Mutating a minibinder against a bacterial STAS/SEC14 domain-containing protein

The target is a bacterial STAS/SEC14 domain-containing protein, with the sequence: MEPVRFEKHKGRDILIVDVASGKDQAEGIAILERGEQVIKAQAPKSVLLVTNVGELRYDVNGVEAMKNYSNAITPYVRASTVLGVGGIKRVILRTITRLTGRNIMPFDDMERAKDWLAAQP

The starting design is a 70-residue minibinder: MTNEEKIKAVKKIQQELINLVFAILIEIIKKAQYDEQNKEAIRQMEEVDEPAAKIYNKLQAIIDELKAEM

All structures and binding effects described here are predicted by computation, and none is measured in a laboratory.

Would I to L at position 18 of the binder be expected to mature affinity? No, predicted affinity stays about flat. I18, in the binder's first helix, rests against the target's L99. Leucine keeps that contact and also reaches target R98, while the binder's F22 comes to touch L99. Exchanging hydrophobic side chains of equal size probably changes little about how much surface is buried. The starting design remains the parent sequence, the best design so far and the one from which the next mutant is made.

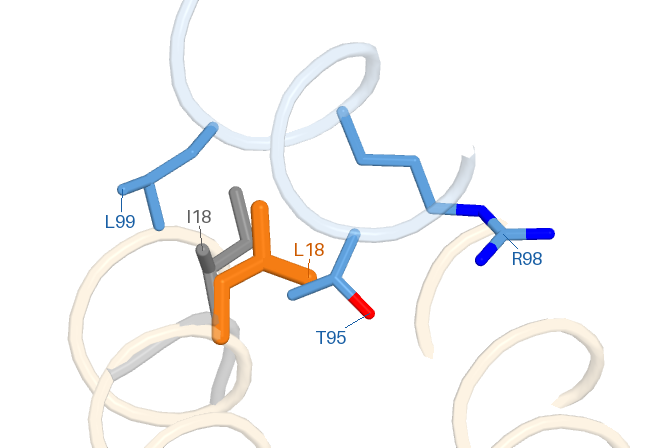
I to L at position 18 near target T95, R98 and L99, with the old binder laid onto the new pose, the old side chain gray, the new one orange and target residues blue. The close-ups each come from a single predicted structure, whose polar contacts are dashed; some don't hold up in repeat predictions, and the text doesn't count them.

For predicted binding, is E to M at position 36 an upgrade or a downgrade? A downgrade. E36 sits in the loop between the binder's helices. It hydrogen-bonds to the backbone of target Y58, forms a salt bridge with target K89, and pairs its own backbone with that of target I88. The mutant cannot be placed reliably on the target, so its contacts are unknown, but methionine lacks the carboxylate that those side-chain bonds presumably need. E36 stays.

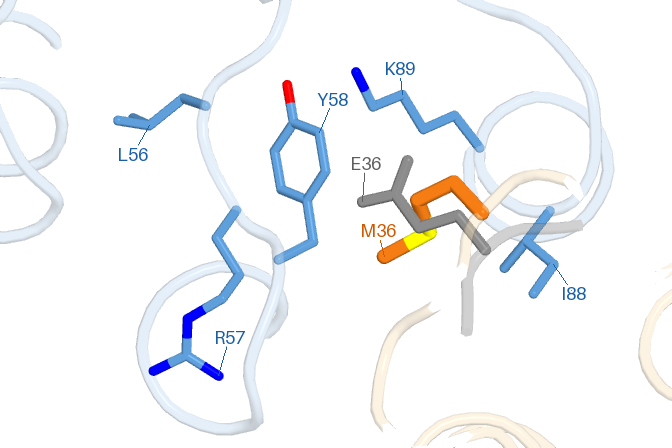
E to M at position 36, with target L56, R57, Y58, I88 and K89.

How does the mutant with D to Y at position 35 bind compared with the parent sequence? It is predicted to bind about as well. D35, also in the loop, only grazes target I88, and tyrosine finds no lasting partner. The neighbouring binder residue E36 loses its hydrogen bond to target Y58, at no evident cost here. Position 35 seems to contribute little directly, and the mutation is not kept.

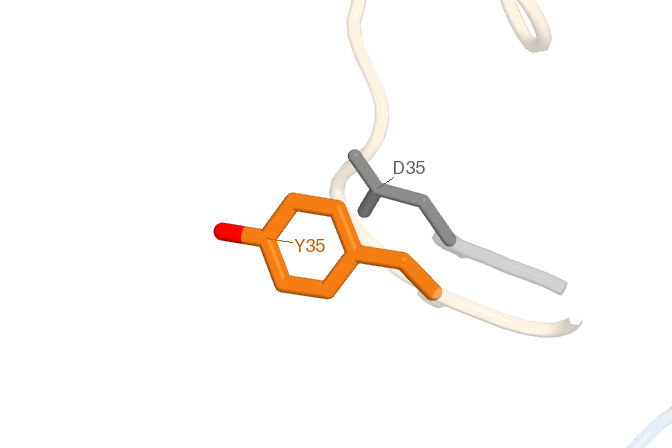
D to Y at position 35, with no target residue close enough to be drawn.

Would Y to R at position 56 count as an affinity-maturing mutation? Yes, it raises predicted affinity. Y56, in the binder's second helix, makes only glancing contact with target R98. Arginine lies against target L99 and hydrogen-bonds to its backbone, and the binder's E50 gains a salt bridge with R98. A long, flexible hydrogen-bond donor plausibly suits this spot, since backbone carbonyls near the end of a helix often lack partners. The parent sequence now carries R56.

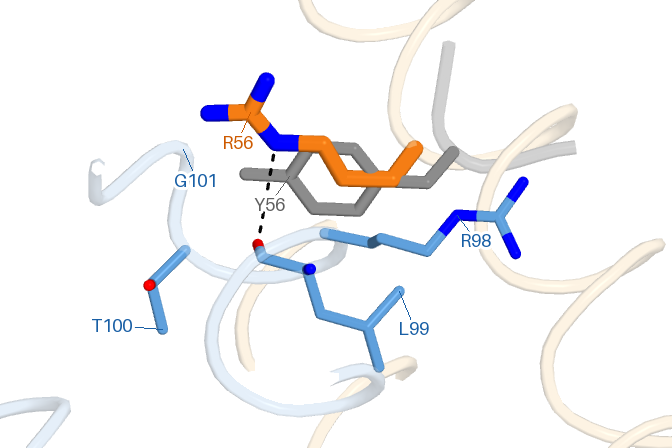
Y to R at position 56, with target R98, L99, T100 and G101.

Is I to M at position 26, together with E to Q at position 36, an upgrade or a downgrade? A downgrade in predicted binding. In the first helix, M26 keeps isoleucine's contacts with target V60 and V63 and adds D59, while the binder's K30 loses touch with V60. Q36 retains the backbone hydrogen bond to target I88, which is all that E36 steadily makes in this model of the parent sequence. Removing a negative charge near target K89 may matter, but the contacts do not settle which mutation is responsible. Neither is kept.

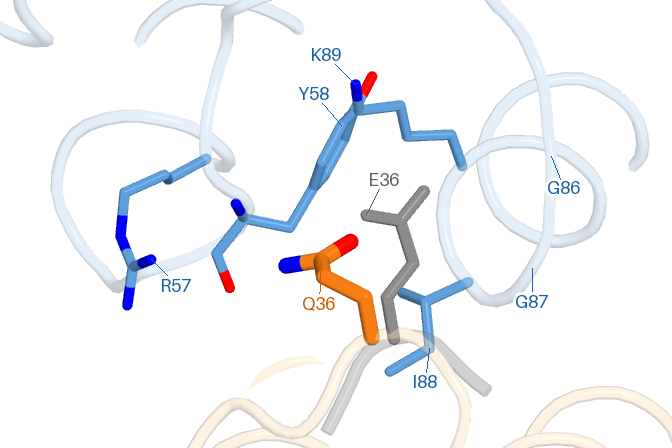
E to Q at position 36, with target R57, Y58, G86, G87, I88 and K89.

How does L to Y at position 25 change binding relative to the parent sequence? The mutant is predicted to bind far more tightly. L25, in the first helix, touches target T95. Tyrosine lies against both I92 and T95 of the target and hydrogen-bonds to T95. Elsewhere, the binder's A52 gains contact with target L99 and its F22 gives up T95. Tyrosine probably fits because this patch is partly greasy and partly polar: the ring can cover hydrocarbon while the hydroxyl pairs with the threonine. Y25 joins the parent sequence.

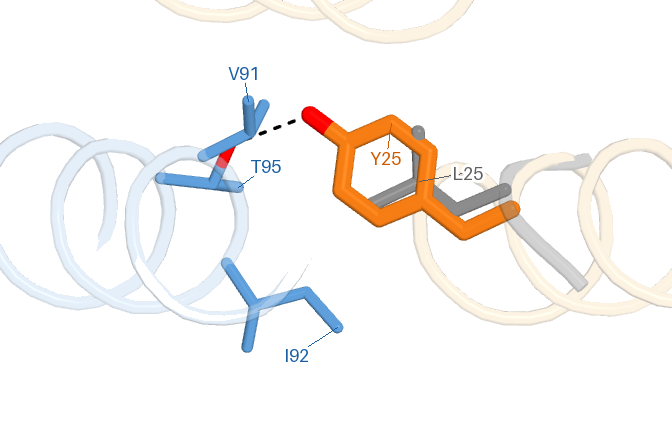
L to Y at position 25, with target V91, I92 and T95.

Is Q to H at position 15 expected to mature affinity? No, computed affinity is essentially unchanged. Q15, in the first helix, just brushes target N71, and histidine settles against it more fully. A closer fit between polar residues at the rim of a site may be worth little, because water already serves them well. The parent sequence keeps Q15.

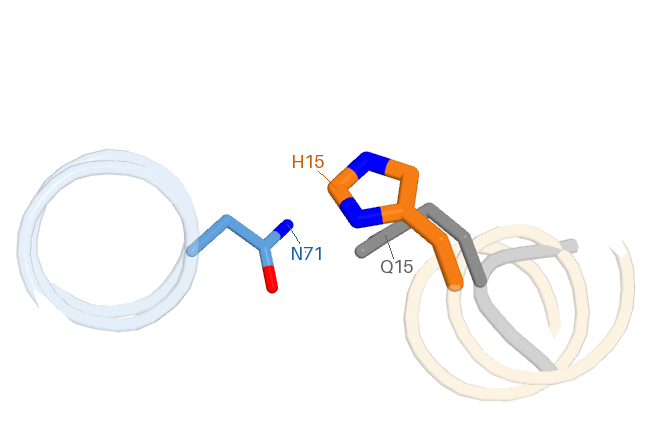
Q to H at position 15, with target N71.

Does Y to L at position 25, combined with K to E at position 30, make an upgrade or a downgrade? A large downgrade in predicted binding. Returning to leucine removes the hydrogen bond to target T95 and the contact with I92. K30, further along the first helix, leans on target V60, whereas E30 has no stable partner. The binder's F22 trades target I92 for T95, and its E36 loses the bond to target Y58 and its packing against I88. Undoing the favorable tyrosine probably explains much of the drop, and the share of E30 is unknown. Both mutations are discarded.

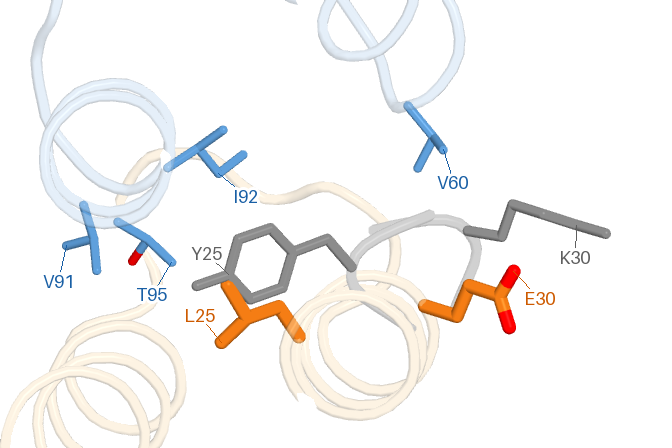
Y to L at position 25 and K to E at position 30, with target V60, V91, I92 and T95.

How does the mutant with F to V at position 22 compare with the parent sequence? It is predicted to bind far more weakly. From the first helix, F22 spans target V63, K67, I92 and I96, bridging two target helices. Valine reaches only K67. The binder's K30 also slips off target V60, and its E36 loses the bond to target Y58 and its packing against I88. The small side chain probably leaves a hollow in the hydrophobic centre of the interface. F22 stays.

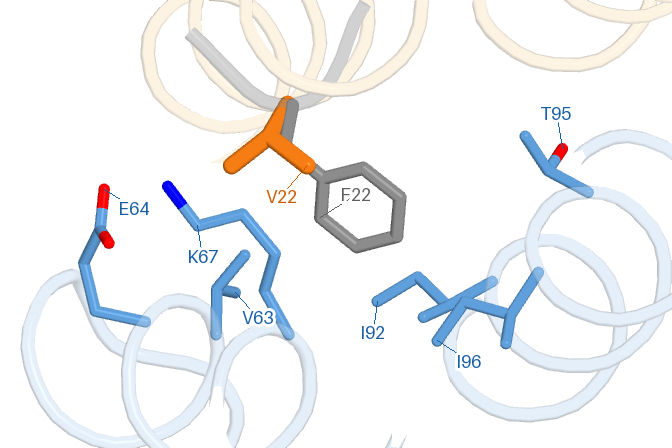
F to V at position 22, with target V63, E64, K67, I92, T95 and I96.

Would M to R at position 45 mature affinity? No, it sharply erodes predicted affinity. M45, in the second helix, nestles among target I88, V91 and I92. The modelling finds no trustworthy arrangement for the mutant, so the explanation rests on chemistry: this hydrophobic patch offers nothing to repay the cost of stripping water from a charged group. The parent sequence retains M45.

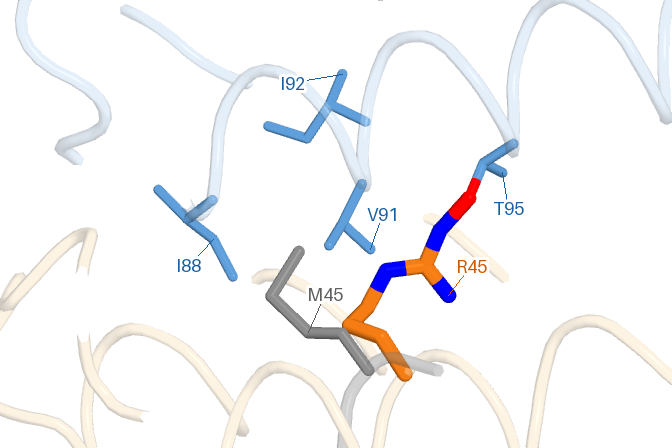
M to R at position 45, with target I88, V91, I92 and T95.

For binding to the target, is Q to N at position 37 an upgrade or a downgrade? A predicted downgrade. Q37, in the loop, skims target G86 and G87, and the shorter asparagine skims only G87. The binder's Y25 loses contact with target I92, while its F22 gains T95. Such small shifts do not clearly explain the result. Q37 stays.

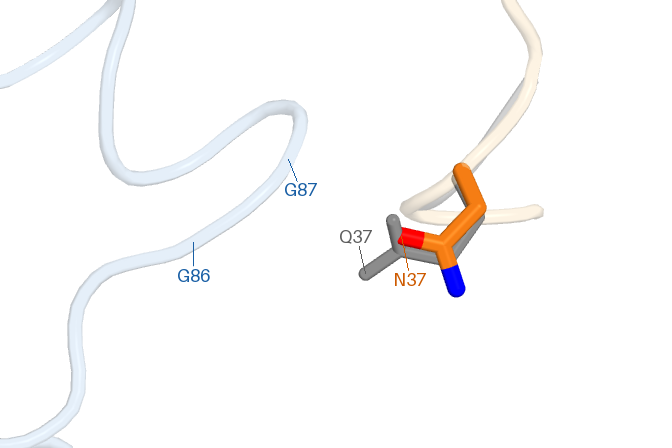
Q to N at position 37, with target G86 and G87.

How does binding change with I to V at position 29 and E to Y at position 46? It is predicted to be far weaker than for the parent sequence. V29, in the first helix, still touches target I88, and Y46, in the second, keeps target V91 and adds R94. The binder's I42 and D49 gain packing against V91 and R94, respectively. However, its Y25 loses target I92, and its E36 loses the bonds to target Y58 and K89. These losses may outweigh the new contacts, though neither mutation can be blamed alone. Neither is carried forward.

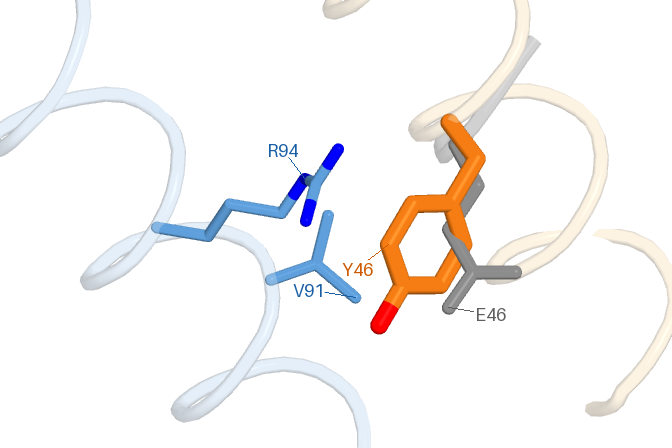
E to Y at position 46, with target V91 and R94.

Would A to D at position 52 be considered affinity-maturing? No, predicted affinity falls steeply. A52, in the second helix, sits against target L99. Aspartate exchanges this for a salt bridge with target R98, which the binder's R56 now touches too. Meanwhile, the binder's V21, K30 and D49 lose their packing against target L99, V60 and T95, respectively. A charge beside L99 probably disturbs the hydrophobic fit by more than the salt bridge returns. A52 stays.

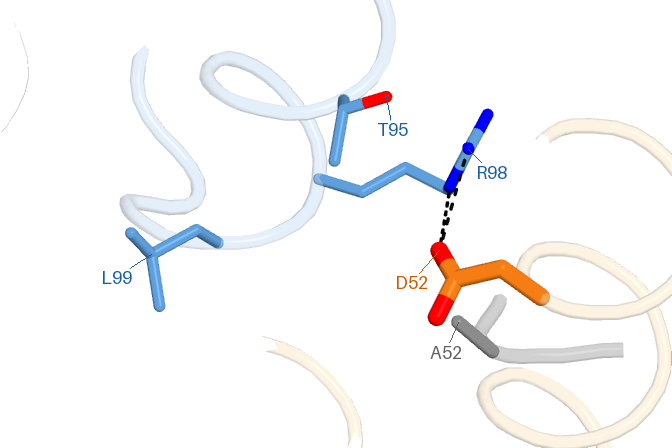
A to D at position 52, with target T95, R98 and L99.

Is the mutant with I to F at position 18 and K to P at position 39 an upgrade or a downgrade? An upgrade in predicted binding. I18 touches target K67 and L99 in the parent sequence, and phenylalanine extends this to N71, I96 and T100. Position 39, early in the second helix, has no sustained target contact as either residue. The binder's I42 and A52 lose contact with target I88 and L99, respectively. The ring plausibly fills space that isoleucine and leucine leave open, but proline can also steady the start of a helix, and their effects cannot be separated. Both enter the parent sequence.

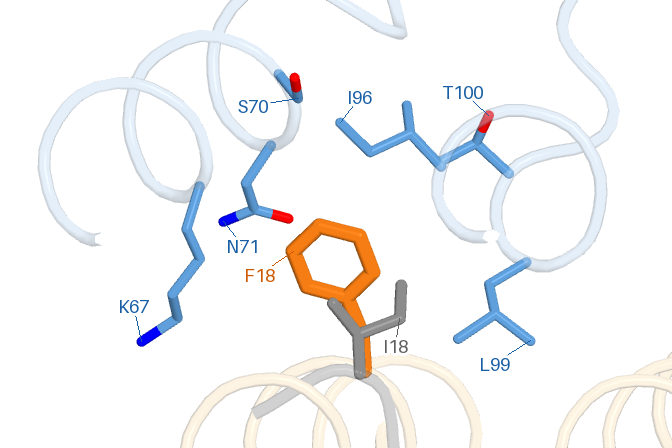
I to F at position 18, with target K67, S70, N71, I96, L99 and T100.

How does the mutant with E to D at position 36 bind compared with the parent sequence? More weakly, according to the prediction. Aspartate preserves the backbone hydrogen bond to target I88 but loses the bond to Y58, the salt bridge with K89 and the packing against Y58 and I88. Since the charge is unchanged, the likely problem is reach, with a side chain one carbon shorter. E36 is retained.

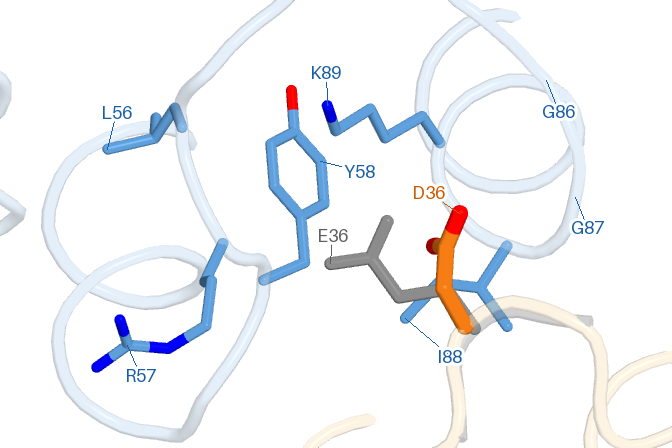
E to D at position 36, with target L56, R57, Y58, G86, G87, I88 and K89.

Would E to Y at position 36 mature affinity? No, it greatly erodes computed affinity. Tyrosine still touches target Y58, bonds to its backbone and keeps the backbone pairing with target I88. It loses the K89 salt bridge and its own packing against I88. The binder's I42 picks up I88, but its Y25 loses target I92. Reach alone appears insufficient, and the missing charge and the bulky ring may both contribute. The parent sequence is unchanged.

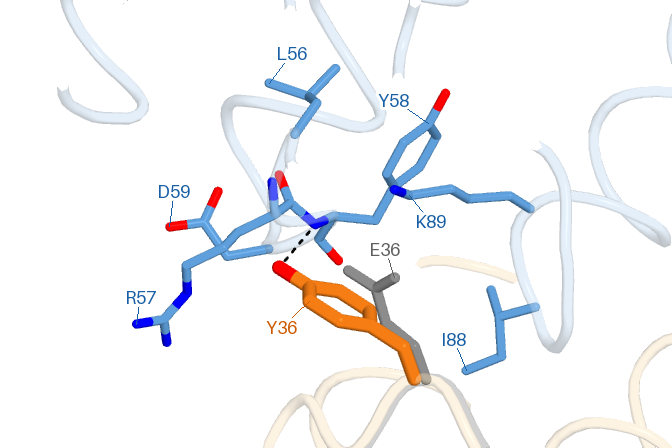
E to Y at position 36, with target L56, R57, Y58, D59, I88 and K89.

Is E to N at position 46 an upgrade or a downgrade? Neither; in predicted binding it is a sideways move. Both side chains rest against target V91, which suggests that the negative charge here is dispensable in this parent sequence. The mutation is not kept.

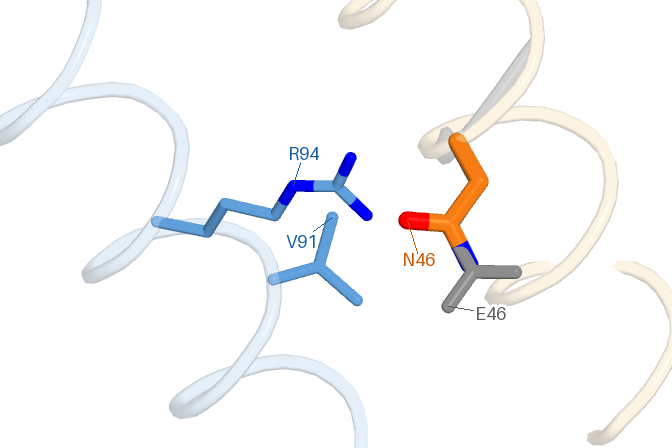
E to N at position 46, with target V91 and R94.

The best design overall carries I to F at position 18, L to Y at position 25, K to P at position 39 and Y to R at position 56. It is predicted to bind far better than the starting design, and its interface is modelled with confidence.

Its sequence is: MTNEEKIKAVKKIQQELFNLVFAIYIEIIKKAQYDEQNPEAIRQMEEVDEPAAKIRNKLQAIIDELKAEM

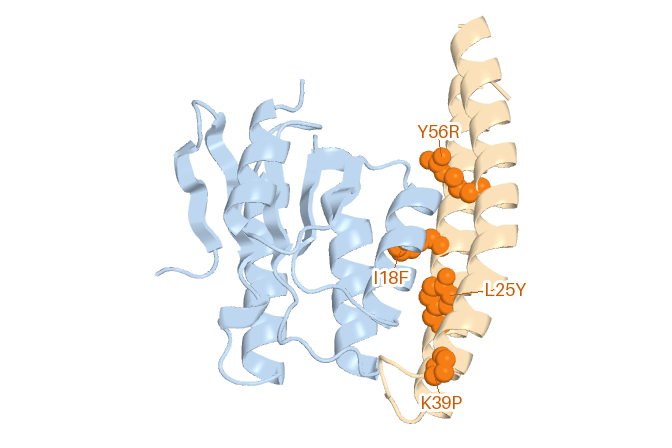
The whole final complex, with the target pale blue, the binder pale orange and the side chains that differ from the start as orange spheres.

Against this target, the predictions favor a hydrophobic centre built from large side chains. The binder's F22 bridges target V63, K67, I92 and I96, its M45 covers I88, V91 and I92, and its Y25 combines packing with a hydrogen bond to T95. The binder's F18 extends this surface toward target L99 and T100, although its benefit is seen only together with P39.

Around that centre, the predictions favor polar residues of suitable length and charge. Glutamate at binder position 36 reaches both the backbone of target Y58 and the side chain of K89, and arginine at position 56 bonds to the backbone of target L99 and T100. The binder's D49 and E50 pair with target R94 and R98, though neither is tested by mutation. Positions 15, 35 and 46 tolerate the single mutations tried. The predictions disfavor shrinking F22, returning Y25 to leucine, replacing E36, shortening Q37, and setting a charge against the target's hydrophobic surface at position 45 or 52.